The surface covered by the binder lay mostly on the β-strands of a DUF4440 domain-containing protein from Streptosporangiaceae. It combined valine, isoleucine and leucine side chains with threonines, histidines and arginines, and it extended onto the adjoining loops.

Target sequence: MTRTEEVRAEVVRHHQVIEQWLAGRASRASFGRFAAAHAPGFTMVAPDGRLLSRGDVLAEVESAYGVRPDARIEIRAVTVVITTPGLVVARYEEWQDDEGRLATVVLQDGPAGWRWLHLHETRCDDTGPGS

The binder, a miniprotein of 80 residues, met this surface with two helices.

Starting sequence: GEAEREKVRREIESVLPQAKPFYREHVALLMRMSGLSREKAEGNARGFLAVVFPNLIPLYEPPYQEMIRQMVAGFFREIS

Modelled complex:
């Protein structure tokens, strides 16, 4: 399996967990697994520009259980853009219906699997997602 | 020892050149897909890289970290 295929699988898996949570179809016990995927120093830049701590992101996701019963998240165009022996920077698109986000992520490859270190999301313009 | 230090140097020298095409491509993508001005796209791309490198440095043993910090600082001066 290529590095890109490994990263794609992790990005897809991570967003499937989020999708099931937002839809209210996951057990509430599954939140612990979602939380464990994030490094202790995880940070995120949200599409609105806010810089969020790990605690901020976990609190927002926890409070959103079941708020979108028809949630569907599609991951597109996963690309590994920086590789080191233990750390990867990747870019991908996250789409829900017609709304897209360009995402860039820092992932650490460790013995317990992938850990999310940083995520930066920017809204896609309605007129032109990538060629 | 000295062999390990040189190995670490070479790894970082292989990582930093990847960041330059990432920077250029990410600026272009932000402008095209998100409609950002060049100034905002450049700020976002630089800000992202300024988060990446603090996460990279702790993966290396302490004796090598200052060398890596200096190499990273040089990279940011170059793209300024």
């Amino acid at each position: 399996m290529t590095r890109t295929e490994e990263v794609r699988a992790e990005v897809v898996r991570h967003h499937q967990v989020i999708e099931q949570w937002l839809a209210g179809r996951a057990s509430r016990a599954s939140f612990g697994r979602f939380a464990a995927a994030h490094a202790p120093g995880f940070t995120m830049v949200a599409p609105d520009g806010r810089l969020l701590s790990r605690g901020d992101v976990l609190a927002e996701v926890e409070s959103a259980y079941g708020v979108r019963p028809d949630a569907r998240i599609e991951i597109r165009a996963v690309t590994v853009v920086i590789t080191t022996p233990g750390l990867v920077v990747a870019r991908y698109e996250e789409w829900q219906d017609d709304e897209g986000r360009l995402a860039t992520v820092v992932l650490q490859d460790g013995p317990a699997g992938w850990r999310w270190l940083h995520l930066h999301e920017t809204r896609c313009d309605d007129t032109g997602p990538g060629s | 020892g000295e062999a390990e230090r040189e190995k670490v140097r070479r790894e970082i020298e292989s990582v930093l050149p990847q960041a330059k095409p990432f920077y250029r491509e990410h600026v272009a993508l932000l402008m095209r897909m998100s409609g950002l001005s060049r100034e905002k796209a450049e700020g976002n791309a630089r800000g992202f890289l300024a988060v990446v490198f603090p996460n990279l440095i702790p993966l290396y043993e302490p004796p090598y970290q200052e060398m890596i910090r200096q190499m990273v600082a040089g990279f940011f001066r170059e793209i300024s």

All structures and effects described here were computed, and none was measured by experiment. Each mutant was made from the best design so far, the incumbent, and compared with it.

Applied to the starting binder, N55E was predicted to be highly detrimental to binding. Asn55, in the second helix, had rested against target Leu117, whereas the glutamate mutant could not be placed reliably on the target. A charge may have been costly beside a nonpolar side chain, although no dependable contacts were available to show this.

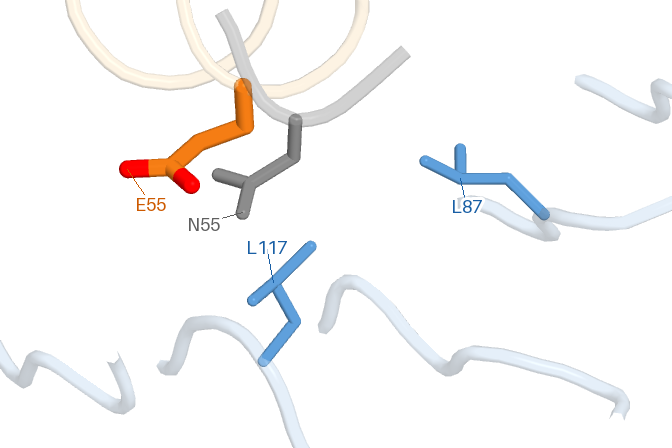
N55E near target Leu87 and Leu117, with the old side chain in gray, the new one in orange and target residues in blue. Each close-up shows one of several predicted models, with close polar atoms joined by dashes; the description keeps to bonds found in a majority of the models.

Introducing S34N and L56V together was expected to leave binding about the same. Position 34 exchanged a hydrogen bond to the backbone of target Arg123 for packing against Thr122, while position 56 kept target Thr84 and added Leu87. Gains and losses elsewhere may also have balanced, and neither replacement was kept.

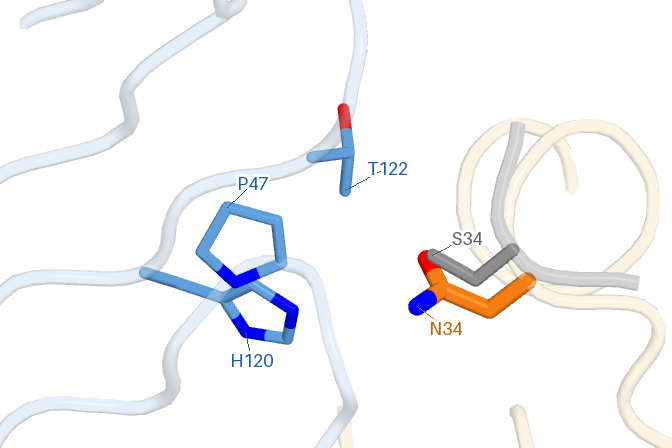
S34N near target Pro47, His120 and Thr122, with the old binder superimposed on the new pose.

According to the model, M33L probably enhanced recognition of the target. Like methionine, leucine at this first-helix position touched target Cys124 and Pro129, but it left Glu93 for Leu102 and Thr122. Hydrogen bonds from binder positions 33 and 34 to the target backbone disappeared, so better nonpolar packing may have outweighed them. This mutant became the incumbent.

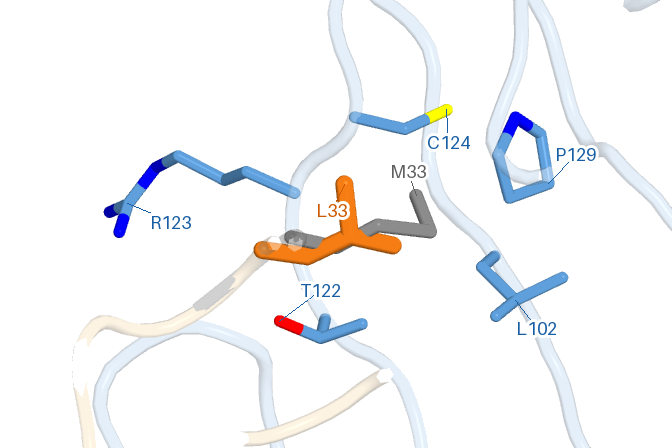
M33L near target Leu102, Thr122, Cys124 and Pro129, with the old binder superimposed on the new pose.

H26Q was a predicted loss for binding. The binder's histidine had lain against target Thr104. Glutamine instead formed a hydrogen bond to target Arg91, and binder Leu33 lost its contact with target Thr122. The new bond apparently did not repay the lost packing, and His26 stayed.

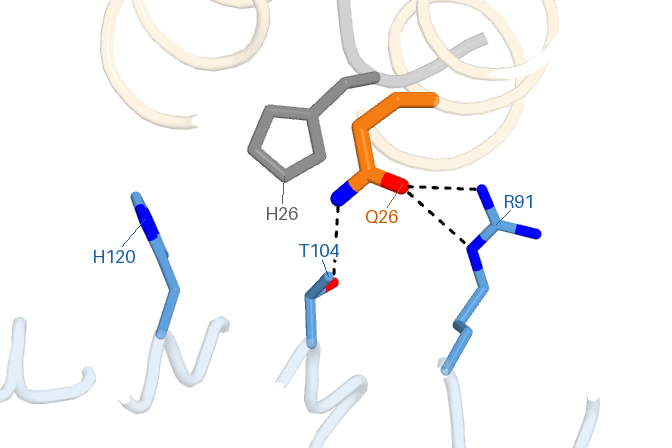
H26Q with target Arg91, Thr104 and His120.

Applied to the incumbent, N55L was predicted to be highly beneficial for binding. The side chain shifted its contact from target Leu117 to Val106, and among several rearrangements in the first helix, binder His26 gained target Arg91 and Leu102. Taken with the glutamate result, this suggested a site suited to hydrocarbon, which can be buried without giving up hydrogen bonds to water. Leu55 joined Leu33 in the incumbent.

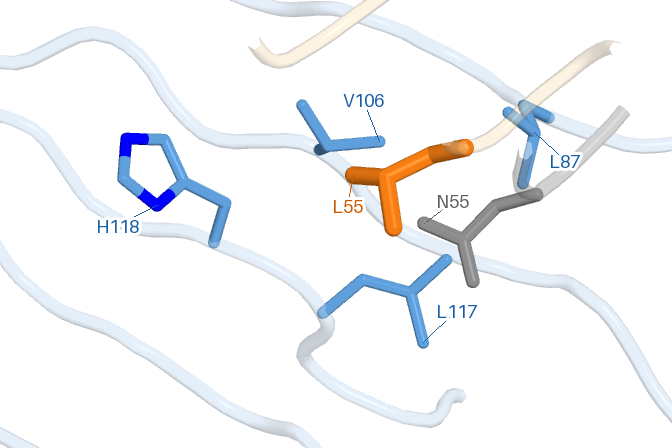
N55L with target Leu87, Val106, Leu117 and His118.

Introducing L33P was expected to lower binding sharply. In the current incumbent's structure, Leu33 and Ser34 formed hydrogen bonds to the backbone of target Asp125 and Arg123, respectively. Both bonds vanished in the mutant, where proline only grazed target Thr127. Proline lacks an amide hydrogen and tends to distort helices, which could explain the damage. Leu33 was retained.

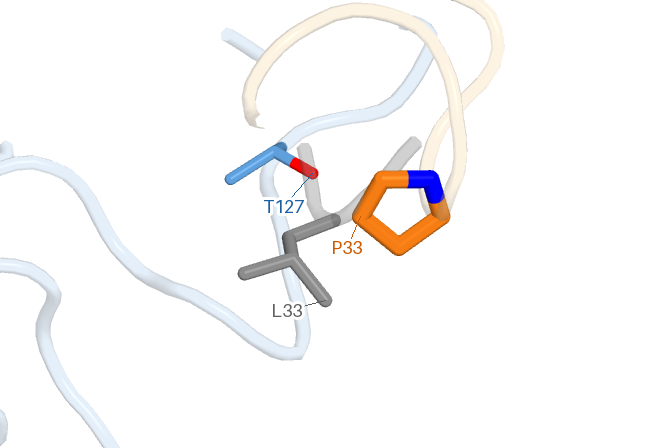
L33P near target Thr127, with the old binder superimposed on the new pose.

In the model, L33T with S34D probably impaired recognition severely. Thr33 lost the backbone hydrogen bond to target Asp125 and made only glancing contacts, while Asp34 lay against target Thr122 without bonding to Arg123. The same two bonds had been lost with proline, but here the effect could not be assigned to either replacement alone. Both were discarded.

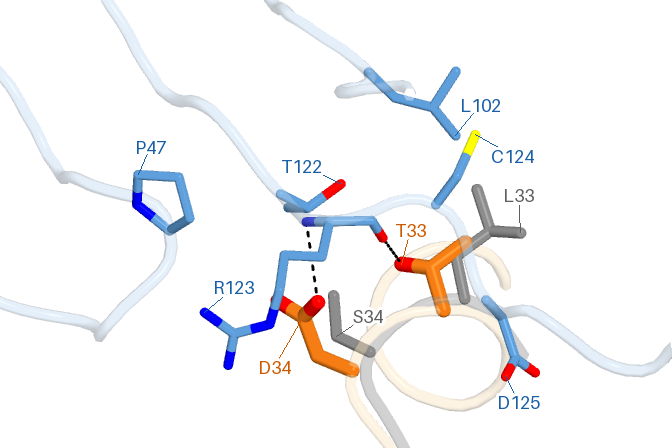
L33T and S34D near target Leu102 and Thr122 to Asp125, with the old binder superimposed on the new pose.

L36M was computed to be binding-neutral. Leucine in this binder loop had only just reached target Thr122. Methionine made fuller contact, but binder Asn44 lost its hydrogen bond to the same threonine. One interaction seemed to have been traded for another, and the incumbent stood.

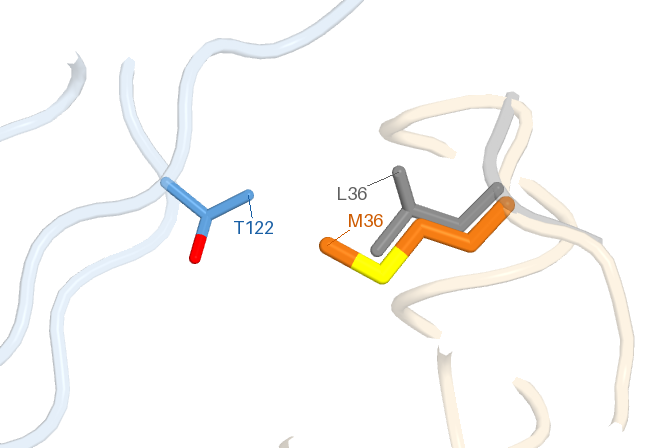
L36M beside target Thr122.

Applied together, F22I and L49M were predicted to be strongly detrimental to binding. Phe22 had covered target Val81 and Thr104, whereas Leu49 had merely brushed target Ile82. The mutant had no reliable binding arrangement and was dropped. Removal of the aromatic ring was the likelier cause, although the pair did not isolate it.

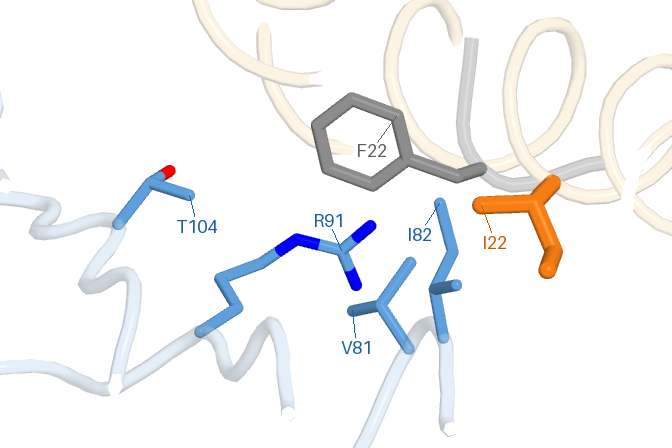
F22I with target Val81, Ile82, Arg91 and Thr104.

Introducing V15N was expected to lower binding greatly. Valine in the first helix had packed against target Thr84. Asparagine instead contacted target Ile82 and bonded to the backbone of Thr83, while binder Gln18 lost exactly those interactions. It thus appeared to displace a neighbor while leaving its own site vacant, and Val15 was kept.

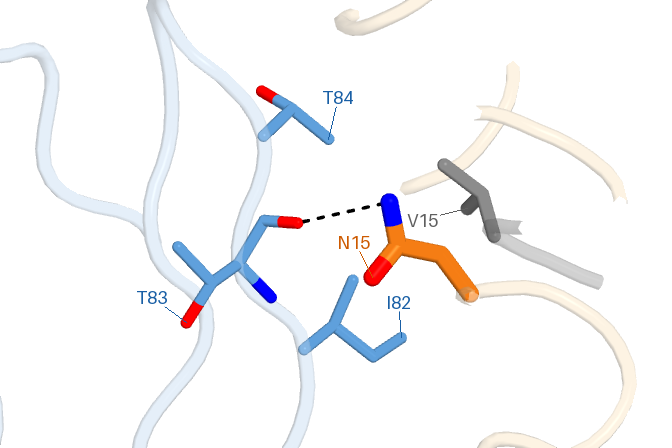
V15N with target Ile82, Thr83 and Thr84.

The model indicated that F48Y probably impaired recognition. Phe48, in the second helix, lay across target Val89, Thr104, Val106, His118 and His120. Tyrosine kept these partners except Val106, and binder Asn44 lost its hydrogen bond to target His120. The added hydroxyl may have been hard to accommodate in so enclosed a site, and phenylalanine remained.

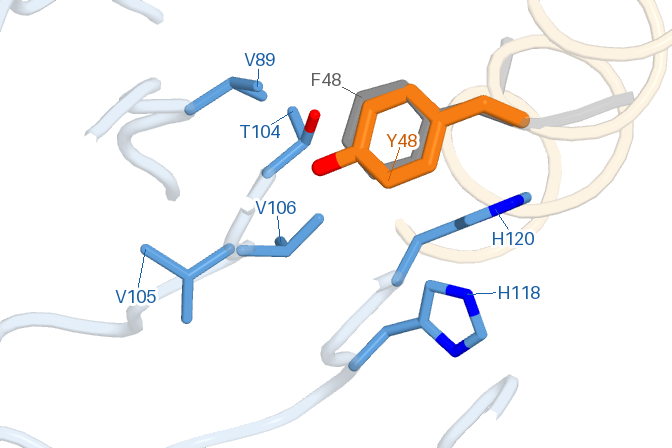
F48Y with target Val89, Thr104, Val106, His118 and His120.

Q18F was a large predicted loss for binding. Glutamine had both leaned on target Ile82 and bonded to the backbone of Thr83, whereas phenylalanine found no lasting contact. An amide can pair with exposed backbone groups as a phenyl ring cannot, which probably accounted for the difference. The replacement was rejected.

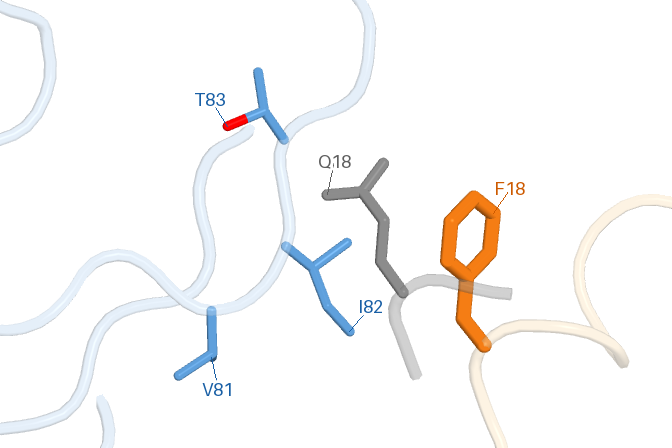
Q18F with target Val81, Ile82 and Thr83.

Applied as a pair, S14D and P17A were predicted to be beneficial for binding. Neither original residue had a stable contact with the target. Afterward, Asp14 lightly touched target Thr83 and Ala17 still had no partner, so the contacts did not explain the gain. Removing proline may have steadied the first helix, but neither replacement was tested alone. Both entered the incumbent.

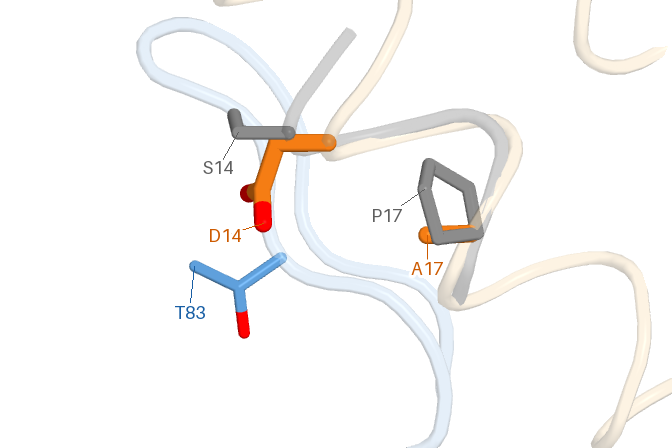
S14D and P17A with target Thr83.

Introducing L55I was expected to leave binding intact. Isoleucine retained target Val106 and added Leu87 and Leu117, while binder Val52 lost target Val89. The site seemed to accept either branched hydrocarbon, and the added partners brought no clear advantage. Leu55 stayed.

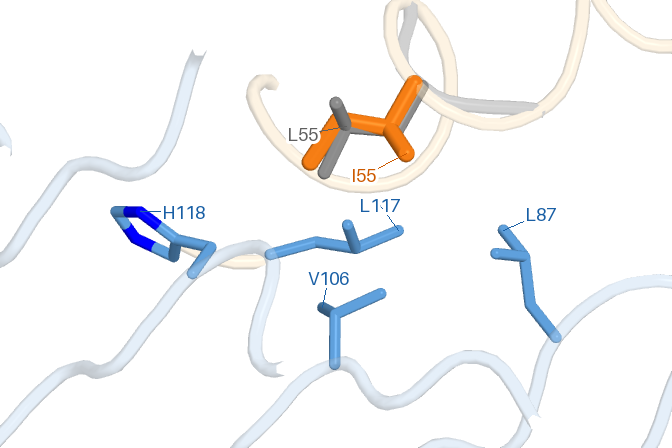
L55I with target Leu87, Val106, Leu117 and His118.

As modelled, H26E with E39A probably left recognition intact. His26 had packed against target Arg91 and Leu102, and glutamate substituted a salt bridge to Arg91 and a hydrogen bond to Thr104. Binder position 39 had no persistent contact in either form. Charge pairing may have offset the lost packing better than glutamine's hydrogen bond had, but the incumbent was unchanged.

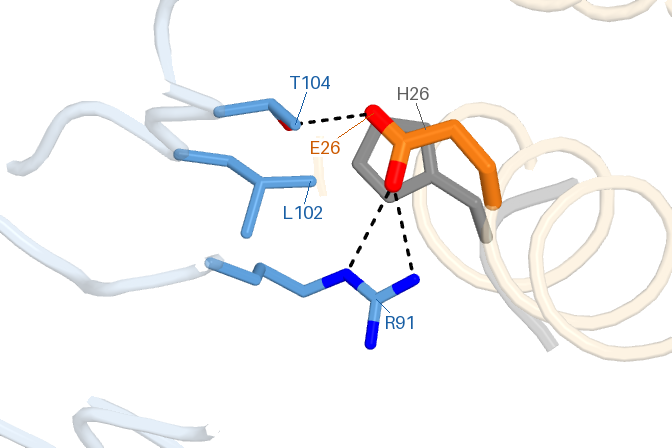
H26E with target Arg91, Leu102 and Thr104.

F22L was a large computed loss for binding. Leucine still touched target Val81 and Ile82 but no longer reached Thr104, and binder Glu11 lost target Pro85. This single replacement supported the earlier suspicion that the broad phenyl ring was needed to span the site. Phe22 was retained.

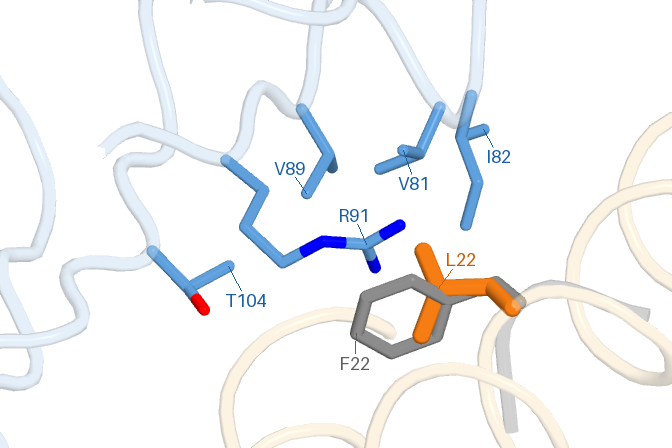
F22L with target Val81, Ile82, Val89, Arg91 and Thr104.

Applied to the incumbent, V15Q was predicted to be detrimental to binding. Glutamine met target Thr84 just as valine had, so the contacts offered no explanation. Since asparagine had also fared poorly, a compact nonpolar side chain seemed preferable here, and valine stayed.

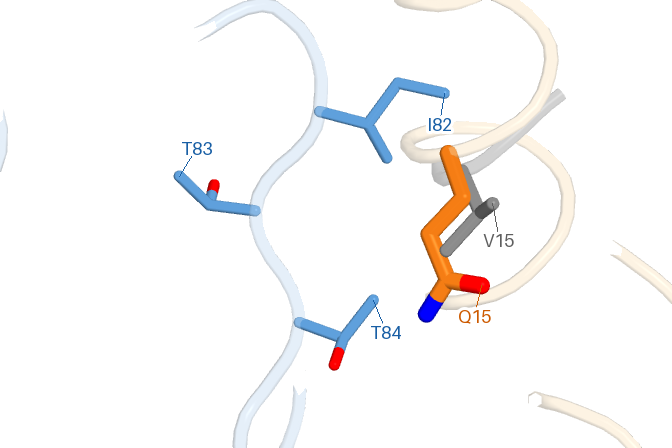
V15Q with target Ile82, Thr83 and Thr84.

Introducing V51D was expected to leave binding essentially unchanged. Aspartate preserved the packing against target His118 and added a hydrogen bond to it, while binder Val52 lost target Val89. Having a polar partner may have made the charge tolerable. The replacement was not carried forward.

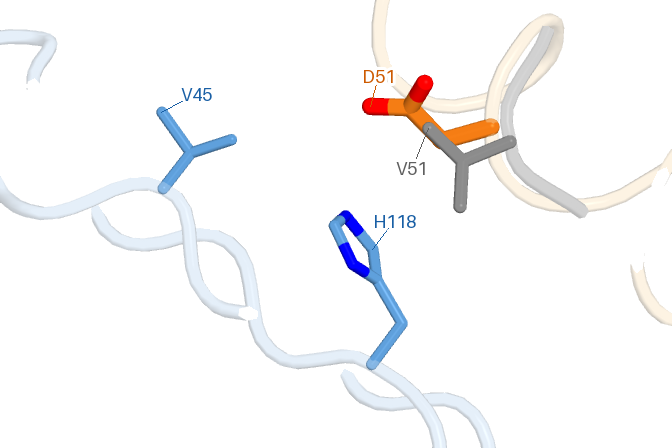
V51D with target Val45 and His118.

The best design overall carried S14D, P17A, M33L and N55L. It was predicted to bind far better than the starting binder, and its interface was modelled with confidence.

Final sequence: GEAEREKVRREIEDVLAQAKPFYREHVALLMRLSGLSREKAEGNARGFLAVVFPLLIPLYEPPYQEMIRQMVAGFFREIS

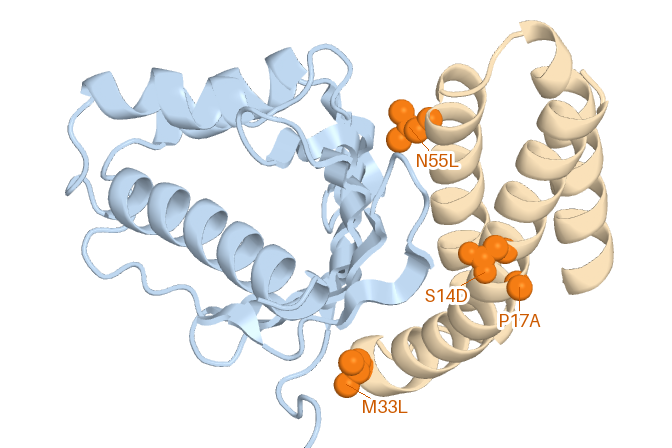
The final complex, with the target in pale blue, the binder in pale orange and side chains that differ from the start as orange spheres.

Against this target, the predictions favored a nonpolar center built on two binder phenylalanines: Phe22 across target Val81, Ile82 and Thr104, and Phe48 across target Val89, Thr104, Val106, His118 and His120. Around these they favored leucine or isoleucine at position 55 against target Val106, valine at 15 against target Thr84, and leucine at 33. Polar groups suited places where they had partners, with binder Gln18, Ser34 and the backbone of Leu33 bonding to the target backbone at Thr83, Arg123 and Asp125, respectively. Asp14 and Ala17 were favored as a pair, and acidic residues were tolerated at binder positions 26 and 51, opposite target Arg91 and His118. The predictions argued against glutamate at binder position 55, an aliphatic side chain at 22, tyrosine at 48, amides at 15, glutamine at 26, phenylalanine at 18, and either proline at 33 or the combination of Thr33 and Asp34.